Client: My target is a polyhydroxyalkanoic acid system family protein from Bdellovibrionota, possibly just one domain of it: MATYKRSIPIPGKTSAEIYDRISKAISKFQENDSGKFGKFDITTDAASKSVKLESSHVTADLQCMDGEVQLAGKLSFLASAFKSKIDSGINDWVAKAFQS

My starting nanobody is: DVQLVESGGGLVQPGGSLRLSCAASGRTISNNVMGWFRQAPGKEREFVVAITDGVVARDAVSLEGRFTISRDNAKNTVYLQINSLRPEDTAVYYCASDNPNSWGLGVIPEGYDYWGQGTLVTVSS

Predicted complex (target, then binder):
């Protein structure tokens, strides 16, 4: 398993605002695009402002903080070959989630 | 607006080798994730091998390294070399391409936007 970590700055927003946006973005992902990554088990915790996504090839933990999201994930050996594609996709997904 | 056409399938004996071709038209595929999948009767499509930015994703344990992907950008074509063929390799083999402007996981069929019609490989028993 390969480790994947990102700290994504989102200036000017509280952890609660970030969690709200992330939760909505995940709901849209589940409705529209989740098939492209397979079936995910998704667990949200509003009190801790965290989201966990689990599949056979990818796990990800998102922790919403004031002004940032911390992402910690693990990739299967096969999925690690697509790391640069995943990295670019996360950039695009975060940009869409926080567009004004 | 990418069309993929597989060729090179056929009847082969166990222990033989086969090279499948996937010719792309409509757009160049040099920047695409390209994958090979196969589907045996009564089974779901399963991942065989893929190539990205020159990085190959291959399940060497389950396929024992018998499957090799290559890309020829000048011919806009990808290849699948299959060695040491076994009866359980009998399947329809599909070539797939992503859209470079979208993202998905190239180890599952849902990560691809364009598919060929498939080419049948039969390994005699």
């Amino acid at each position: 398993m390969a480790t994947y970590k990102r700290s994504i700055p989102i200036p000017g927003k509280t952890s609660a605002e970030i969690y709200d946006r992330i939760s909505k973005a995940i709901s849209k992902f589940q409705e529209n695009d989740s098939g492209k990554f397979g079936k995910f088990d998704i667990t949200t915790d509003a009190a801790s402002k965290s989201v966990k996504l689990e599949s056979s090839h990818v796990t990800a933990d998102l922790q919403c903080m004031d002004g940032e999201v911390q992402l910690a994930g693990k990739l299967s050996f096969l999925a690690s070959a697509f790391k640069s594609k995943i990295d670019s996709g996360i950039n695009d997904w975060v940009a869409k989630a926080f567009q004004s | 607006d990418v069309q993929l056409v597989e060729s090179g399938g056929g009847l082969v004996q166990p222990g033989g080798s086969l090279r499948l071709s996937c010719a792309a038209s409509g757009r160049t595929i040099s920047n695409n994730v390209m994958g090979w999948f196969r589907q045996a009767p009564g089974k779901e499509r399963e991942f065989v091998v893929a190539i990205t930015d020159g990085v190959v994703a291959r399940d060497a344990v389950s396929l024992e390294g018998r499957f090799t992907i290559s890309r020829d950008n000048a011919k806009n074509t990808v290849y699948l070399q299959i060695n040491s063929l076994r009866p359980e390799d009998t399947a329809v083999y599909y070539c797939a391409s992503d859209n470079p402007n979208s993202w998905g996981l190239g180890v599952i069929p849902e990560g691809y936007d364009y598919w060929g019609q498939g080419t049948l490989v039969t390994v005699s028993s």

Where does it sit?

Consultant: Numbering each chain sequentially, it covers the target's helical stretch around Leu78 and Phe82 and the loops bearing Lys36, Phe37 and His57. Every structure and binding effect here comes from computation rather than experiment. Mutations are in the nanobody, and the residues they touch are the target's.

Client: If we make W103D and L105Y in CDR3, do we lose affinity?

Consultant: Trp103 lies against Phe37, Ile86 and Gly89; Leu105 touches Phe37, His57 and Ala79 and shares a backbone hydrogen bond with Lys36. Yes, predicted affinity falls sharply. No reliable pose emerges. Burying a charge among nonpolar residues is probably costly, though the tyrosine may also hurt.

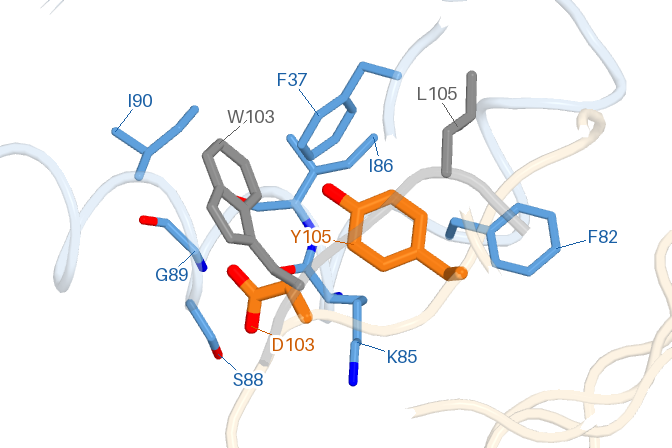
W103D and L105Y overlaid on the parent's pose near target Phe37 and Ile86, with old side chains gray, new ones orange and target residues blue. Here and below, any dashes link polar atoms that lie close in one sampled model; the text follows the consensus of the predictions, so the two can differ.

Client: Where does a design with D53N, G104A and L105F stand relative to the parent sequence?

Consultant: Besides Leu105, this changes CDR2's Asp53, which grazes Ser84, and Gly104, which brushes Lys36 and Phe37. It is predicted to fall behind. The binding geometry is uncertain, but a methyl at 104 or a ring at 105 might crowd the loop.

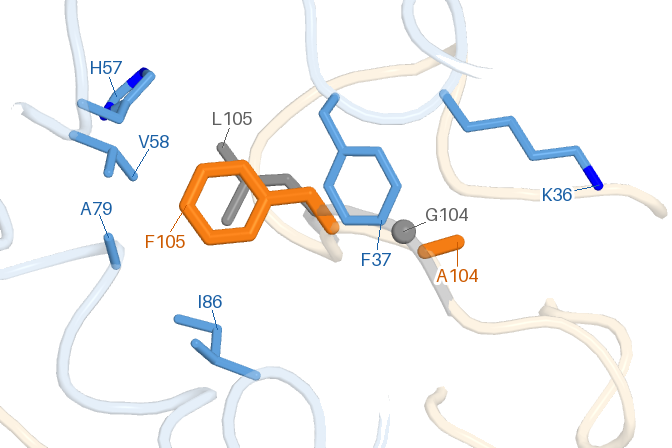
L105F and G104A with target Lys36, Phe37, His57 and Ala79.

Client: What's the binding outcome of L105V with Y112F?

Consultant: Leu105 again has Phe37, His57 and Ala79 around it, while CDR3's Tyr112 only skims Phe82. A predicted reduction, without a dependable pose. Shorter, beta-branched valine may fit less well than leucine, though the lost tyrosine hydroxyl could matter too.

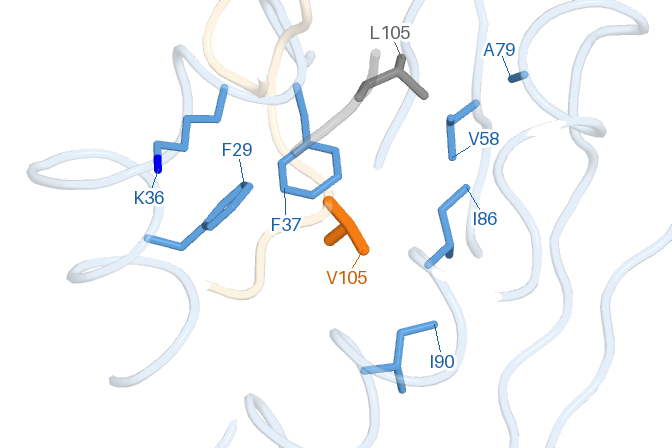
L105V overlaid on the parent's pose, with target Lys36, Phe37 and Ala79.

Client: With Y112W alone, is binding tightened or loosened?

Consultant: Tyr112 has just that glancing contact with Phe82. Loosened greatly, by the look of the prediction, and the nanobody cannot be placed reliably. So faint a contact doesn't explain this; perhaps tyrosine supports CDR3's shape.

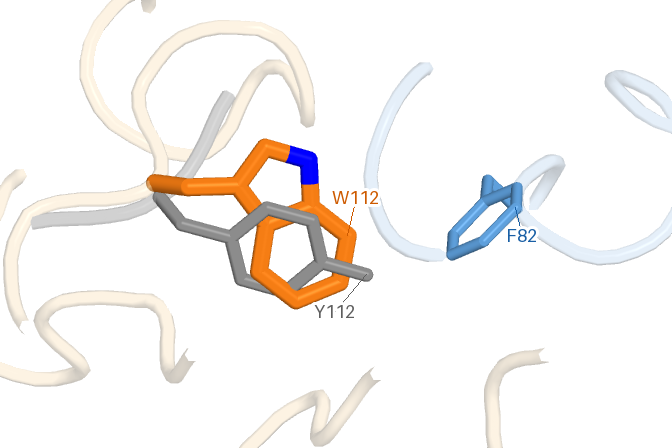
Y112W overlaid on the parent's pose beside target Phe82.

Client: Would ordering N99Q with G106N give me a better binder?

Consultant: In CDR3, Asn99 has no lasting target contact and Gly106 hardly reaches Phe82. No, expect a worse binder. Gln99 brushes Lys36 and Asn106 leans on Phe82, while nanobody Ser102 loses its hydrogen bond to Lys36. The contacts give no clear cause, though the loop may need glycine's flexibility.

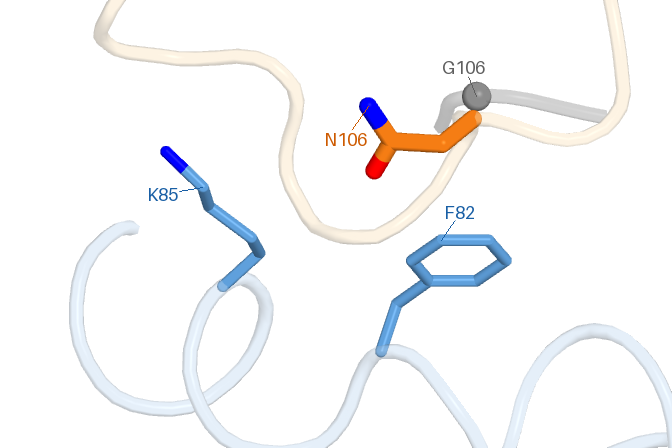
G106N with target Phe82 and Lys85.

Client: Tell me whether T52Y with I108Y leaves binding better or worse.

Consultant: CDR2's Thr52 rests on Phe82, and CDR3's Ile108 on Phe37. Far better, as modelled, so this becomes the parent sequence. Tyr52 lies along Ser84 and Lys85. Tyr108 meets Lys39, Ser55 and His57, hydrogen bonding to both Ser55 and Ser56 and to the backbone of Ser56 and His57. A ring with a hydroxyl plausibly suits this polar loop as isoleucine cannot, but the credit can't be divided between the mutations.

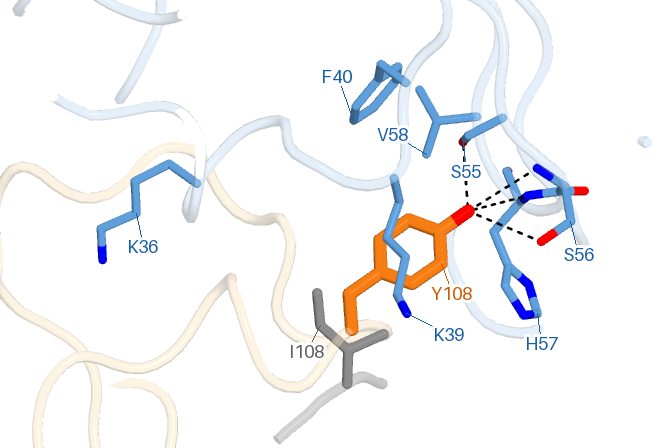
I108Y with target Lys39, Ser55, Ser56 and His57.

Client: If we add V56T, L105F and G106T, do we lose affinity?

Consultant: CDR2's Val56 grazes Ala81, Leu105 now nestles against Phe37 and Phe40, and Gly106 skims Phe82. Yes, computed affinity drops steeply. Phe105 touches Phe37, Val58 and Ala79 and forms the backbone bond with Lys36; Thr106 presses on Phe82, which Thr56 brushes. However, nanobody Asn99 loses a backbone hydrogen bond to Lys85. Extra bulk may displace CDR3.

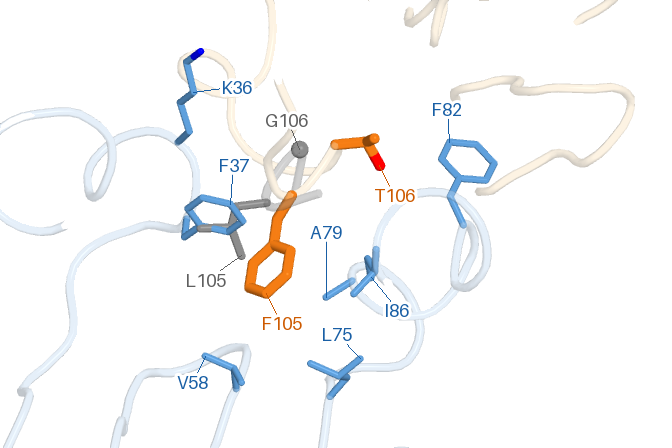
L105F and G106T with target Phe37, Val58, Ala79 and Phe82.

Client: Where does the N101S design stand against the parent sequence?

Consultant: CDR3's Asn101 makes only faint contact with Asp92. Behind it, in the predictions. Ser101 has no lasting contact, and although backbone bonds appear elsewhere, nanobody Tyr108 loses Lys39 and its hydrogen bond to Ser55. Asparagine may help position the whole loop.

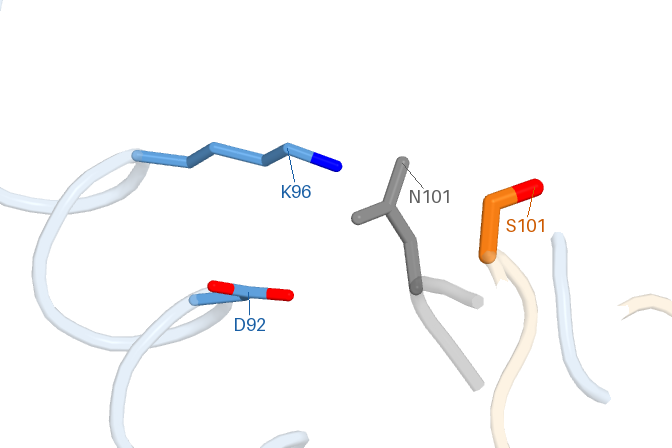
N101S with target Asp92 and Lys96.

Client: What's the binding outcome of R58L with S102L?

Consultant: CDR2's Arg58 lightly touches Phe77 and Leu78, and CDR3's Ser102 brushes Lys85 and Gly89. A large predicted reduction. Leu58 stays peripheral. Leu102 reaches Phe29, but nanobody Trp103 gives up Phe29 and Phe37 for Lys85 and Ile86, suggesting that leucine pushes it away from its aromatic partners.

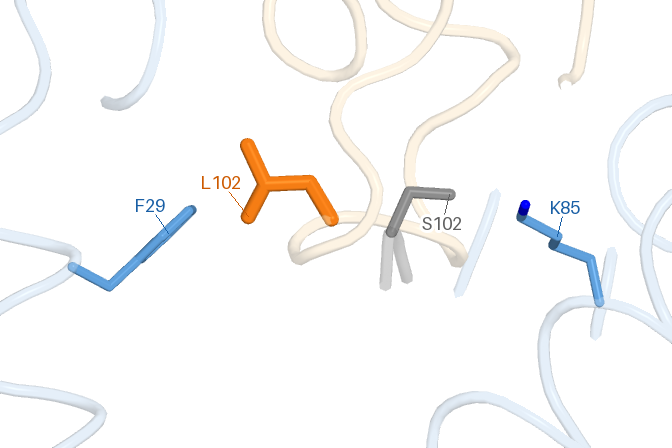
S102L with target Phe29 and Lys85.

Client: With Y52L and Y108T, is binding tightened or loosened?

Consultant: Tyr52 lies along Ser84 and Lys85, and Tyr108 holds the Ser55 to His57 loop. Much loosened, judging by the model, with no trustworthy pose. Threonine keeps a hydroxyl but probably lacks the reach to use it there; Y52L's share can't be separated in this design.

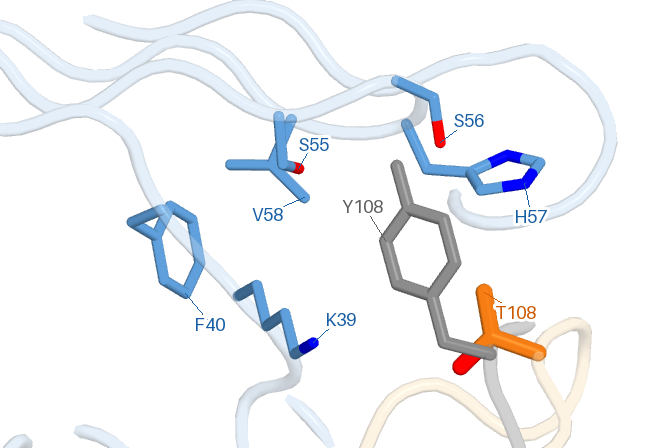
Y108T with target Lys39, Ser55, Ser56 and His57.

Client: Would ordering V56I, R58Y and V107G together give me a better binder?

Consultant: Val56 and Arg58 sit at the rim, by Ala81 and by Phe77 and Leu78, while CDR3's Val107 contacts His57 and Leu78. No, a much worse one is predicted. Ile56 finds no lasting partner, and Tyr58 and Gly107 merely graze Leu78. Removing valine's side chain probably leaves a gap.

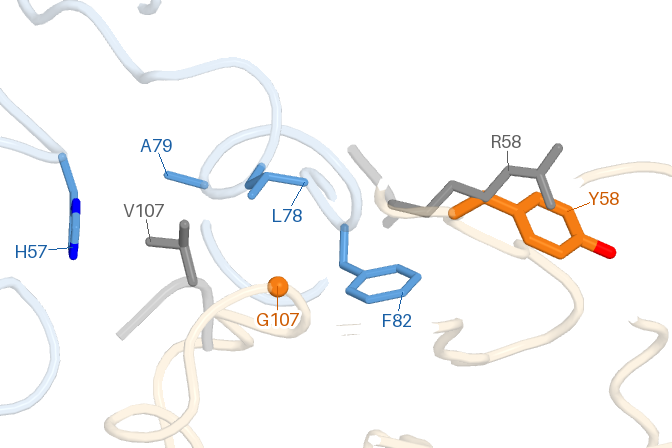
V107G and R58Y with target His57, Leu78 and Phe82.

Client: Tell me whether V33I leaves binding better or worse.

Consultant: CDR1's Val33 sits against Phe82 and Lys85. Better, by computation, so it joins the parent sequence. Ile33 keeps both partners, while nanobody Tyr52 trades Ser84 for Phe82, and nanobody Ala57 and Asp59 reach Leu78. One extra carbon probably gives a snugger fit against the helix.

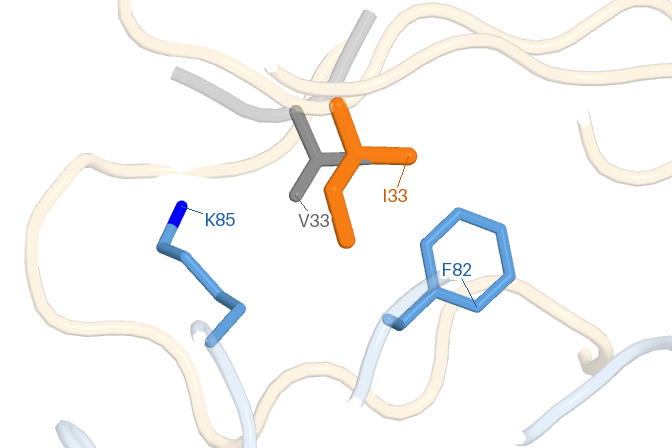
V33I with target Phe82 and Lys85.

Client: If we make P100E, W103M and Y108L, do we lose affinity?

Consultant: CDR3's Pro100 brushes Lys85, Trp103 spans Phe29, Phe37, Gly89, Ile90 and Trp93, and Tyr108 grips the serine loop. Yes, predicted affinity falls a long way. Glu100 finds no steady partner, Met103 misses both phenylalanines, and Leu108 touches Phe40 and His57 without hydrogen bonds. Nanobody Asp98 also loses a salt bridge with Lys85. Removing two aromatic anchors is the likeliest explanation.

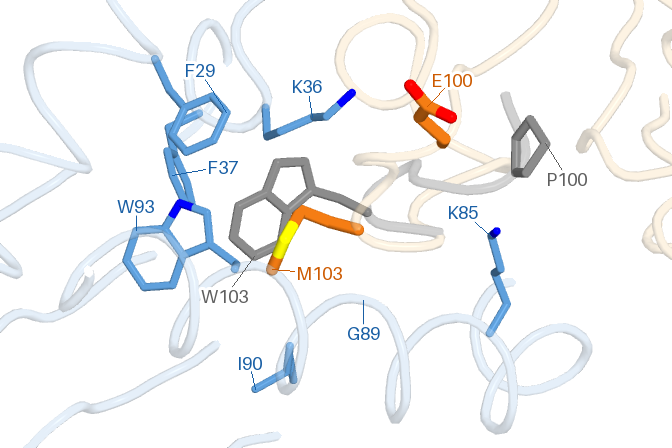
W103M and P100E with target Phe29, Phe37, Lys85 and Trp93.

Client: Where does a design with A57P, R58L and P100L stand?

Consultant: CDR2's Ala57 tucks against Leu78 and Phe82; Arg58 skims Leu78, and Pro100 skims Lys85. It is modelled far behind the parent sequence, with no settled pose. Adding one proline and removing another could distort both loops, though R58L may contribute.

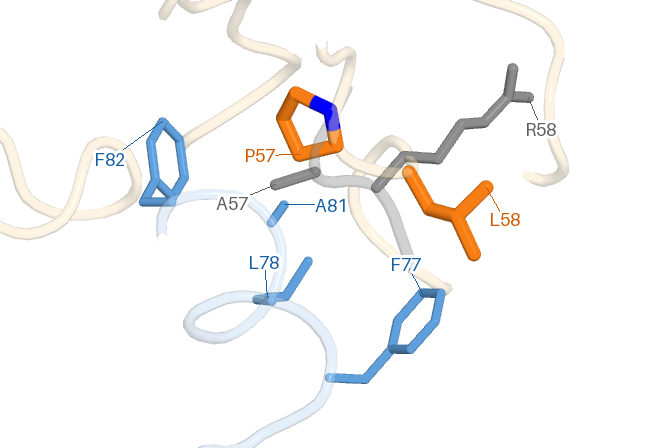
A57P and R58L with target Phe77, Leu78, Ala81 and Phe82.

Client: What's the binding outcome of Y52L, V107I and G111A?

Consultant: Tyr52 rests on Phe82 and Lys85, Val107 touches His57, Leu78, Ala79 and Phe82, and CDR3's Gly111 grazes Lys36. A predicted improvement, so all three enter the parent sequence. Leu52 keeps both partners, Ile107 keeps His57 and Phe82, and Ala111 still only grazes Lys36. Several Leu78 contacts vanish, but nanobody Pro100 and Ser102 gain backbone hydrogen bonds to Lys85, which may explain the gain. No single mutation can claim it, but leucine's acceptance here points to Y108T as the earlier problem.

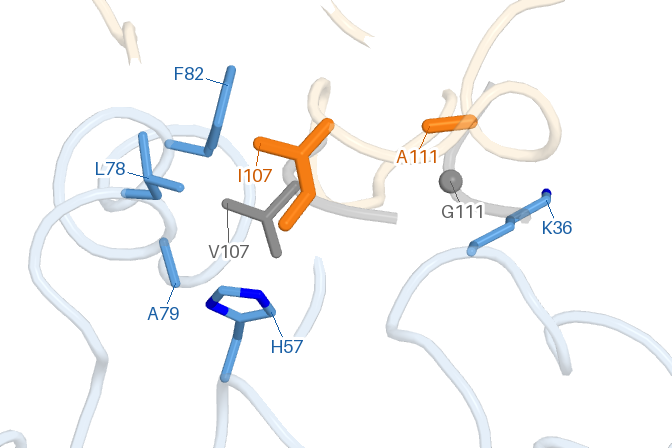
V107I and G111A with target Lys36, His57 and Phe82.

Client: With I33L and P100D, is binding tightened or loosened?

Consultant: Ile33 touches Phe82 and Lys85, and Pro100's backbone hydrogen bonds to Lys85. Loosened, the prediction suggests. Leu33 keeps only Phe82, and Asp100 just brushes Lys85 without forming a salt bridge. Isoleucine's branching and proline's rigidity may both help hold that lysine.

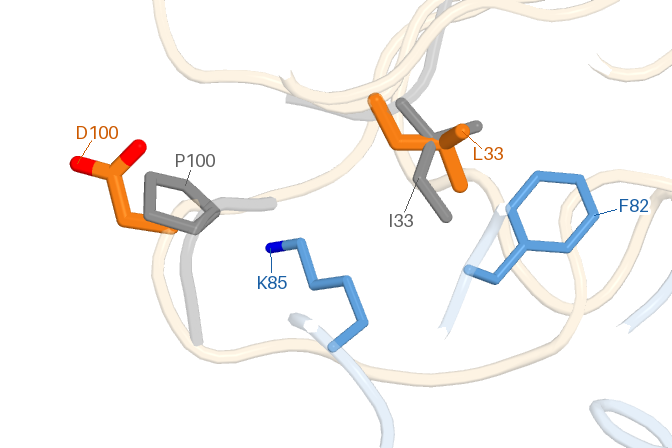
I33L and P100D with target Phe82 and Lys85.

Client: Which design is best overall?

Consultant: The one carrying V33I, T52L, V107I, I108Y and G111A, predicted to bind far better than the start, with a confidently modelled interface: DVQLVESGGGLVQPGGSLRLSCAASGRTISNNIMGWFRQAPGKEREFVVAILDGVVARDAVSLEGRFTISRDNAKNTVYLQINSLRPEDTAVYYCASDNPNSWGLGIYPEAYDYWGQGTLVTVSS

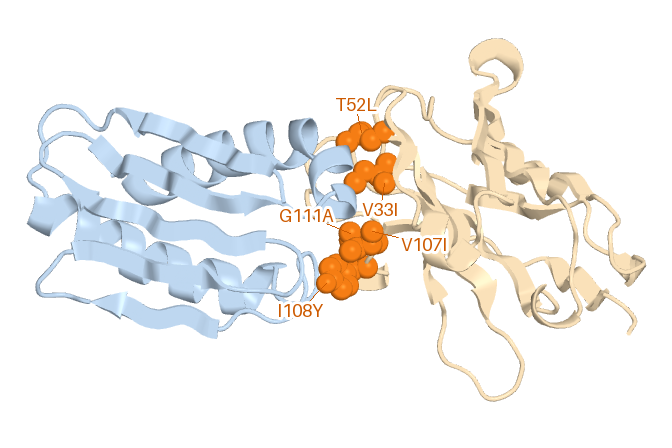
The final complex, with the target pale blue, the nanobody pale orange and side chains that differ from the start as orange spheres.

Client: What does this target want from a binder?

Consultant: The predictions favor nonpolar side chains around the target's Phe82: nanobody Ile33, Ala50, Leu52, Ala57, Leu105 and Ile107. For the target's Lys85, they favor a salt bridge from nanobody Asp98 and backbone hydrogen bonds from Asn99, Pro100 and Ser102.

They also favor two aromatic anchors. Nanobody Trp103 covers the target's Phe29, Phe37 and Ile90. Nanobody Tyr108 finishes against the target's Phe37, Gly38 and His57 without its earlier hydrogen bonds, so its ring may matter as much as its hydroxyl.

They disfavor shrinking those anchors, stripping the side chain at 107, adding bulk at 102, 104 or 106, and replacing Pro100 or Leu105, although that evidence comes from combined mutations. N101S and Y112W each lower predicted binding alone, so even CDR3 residues with little target contact call for caution.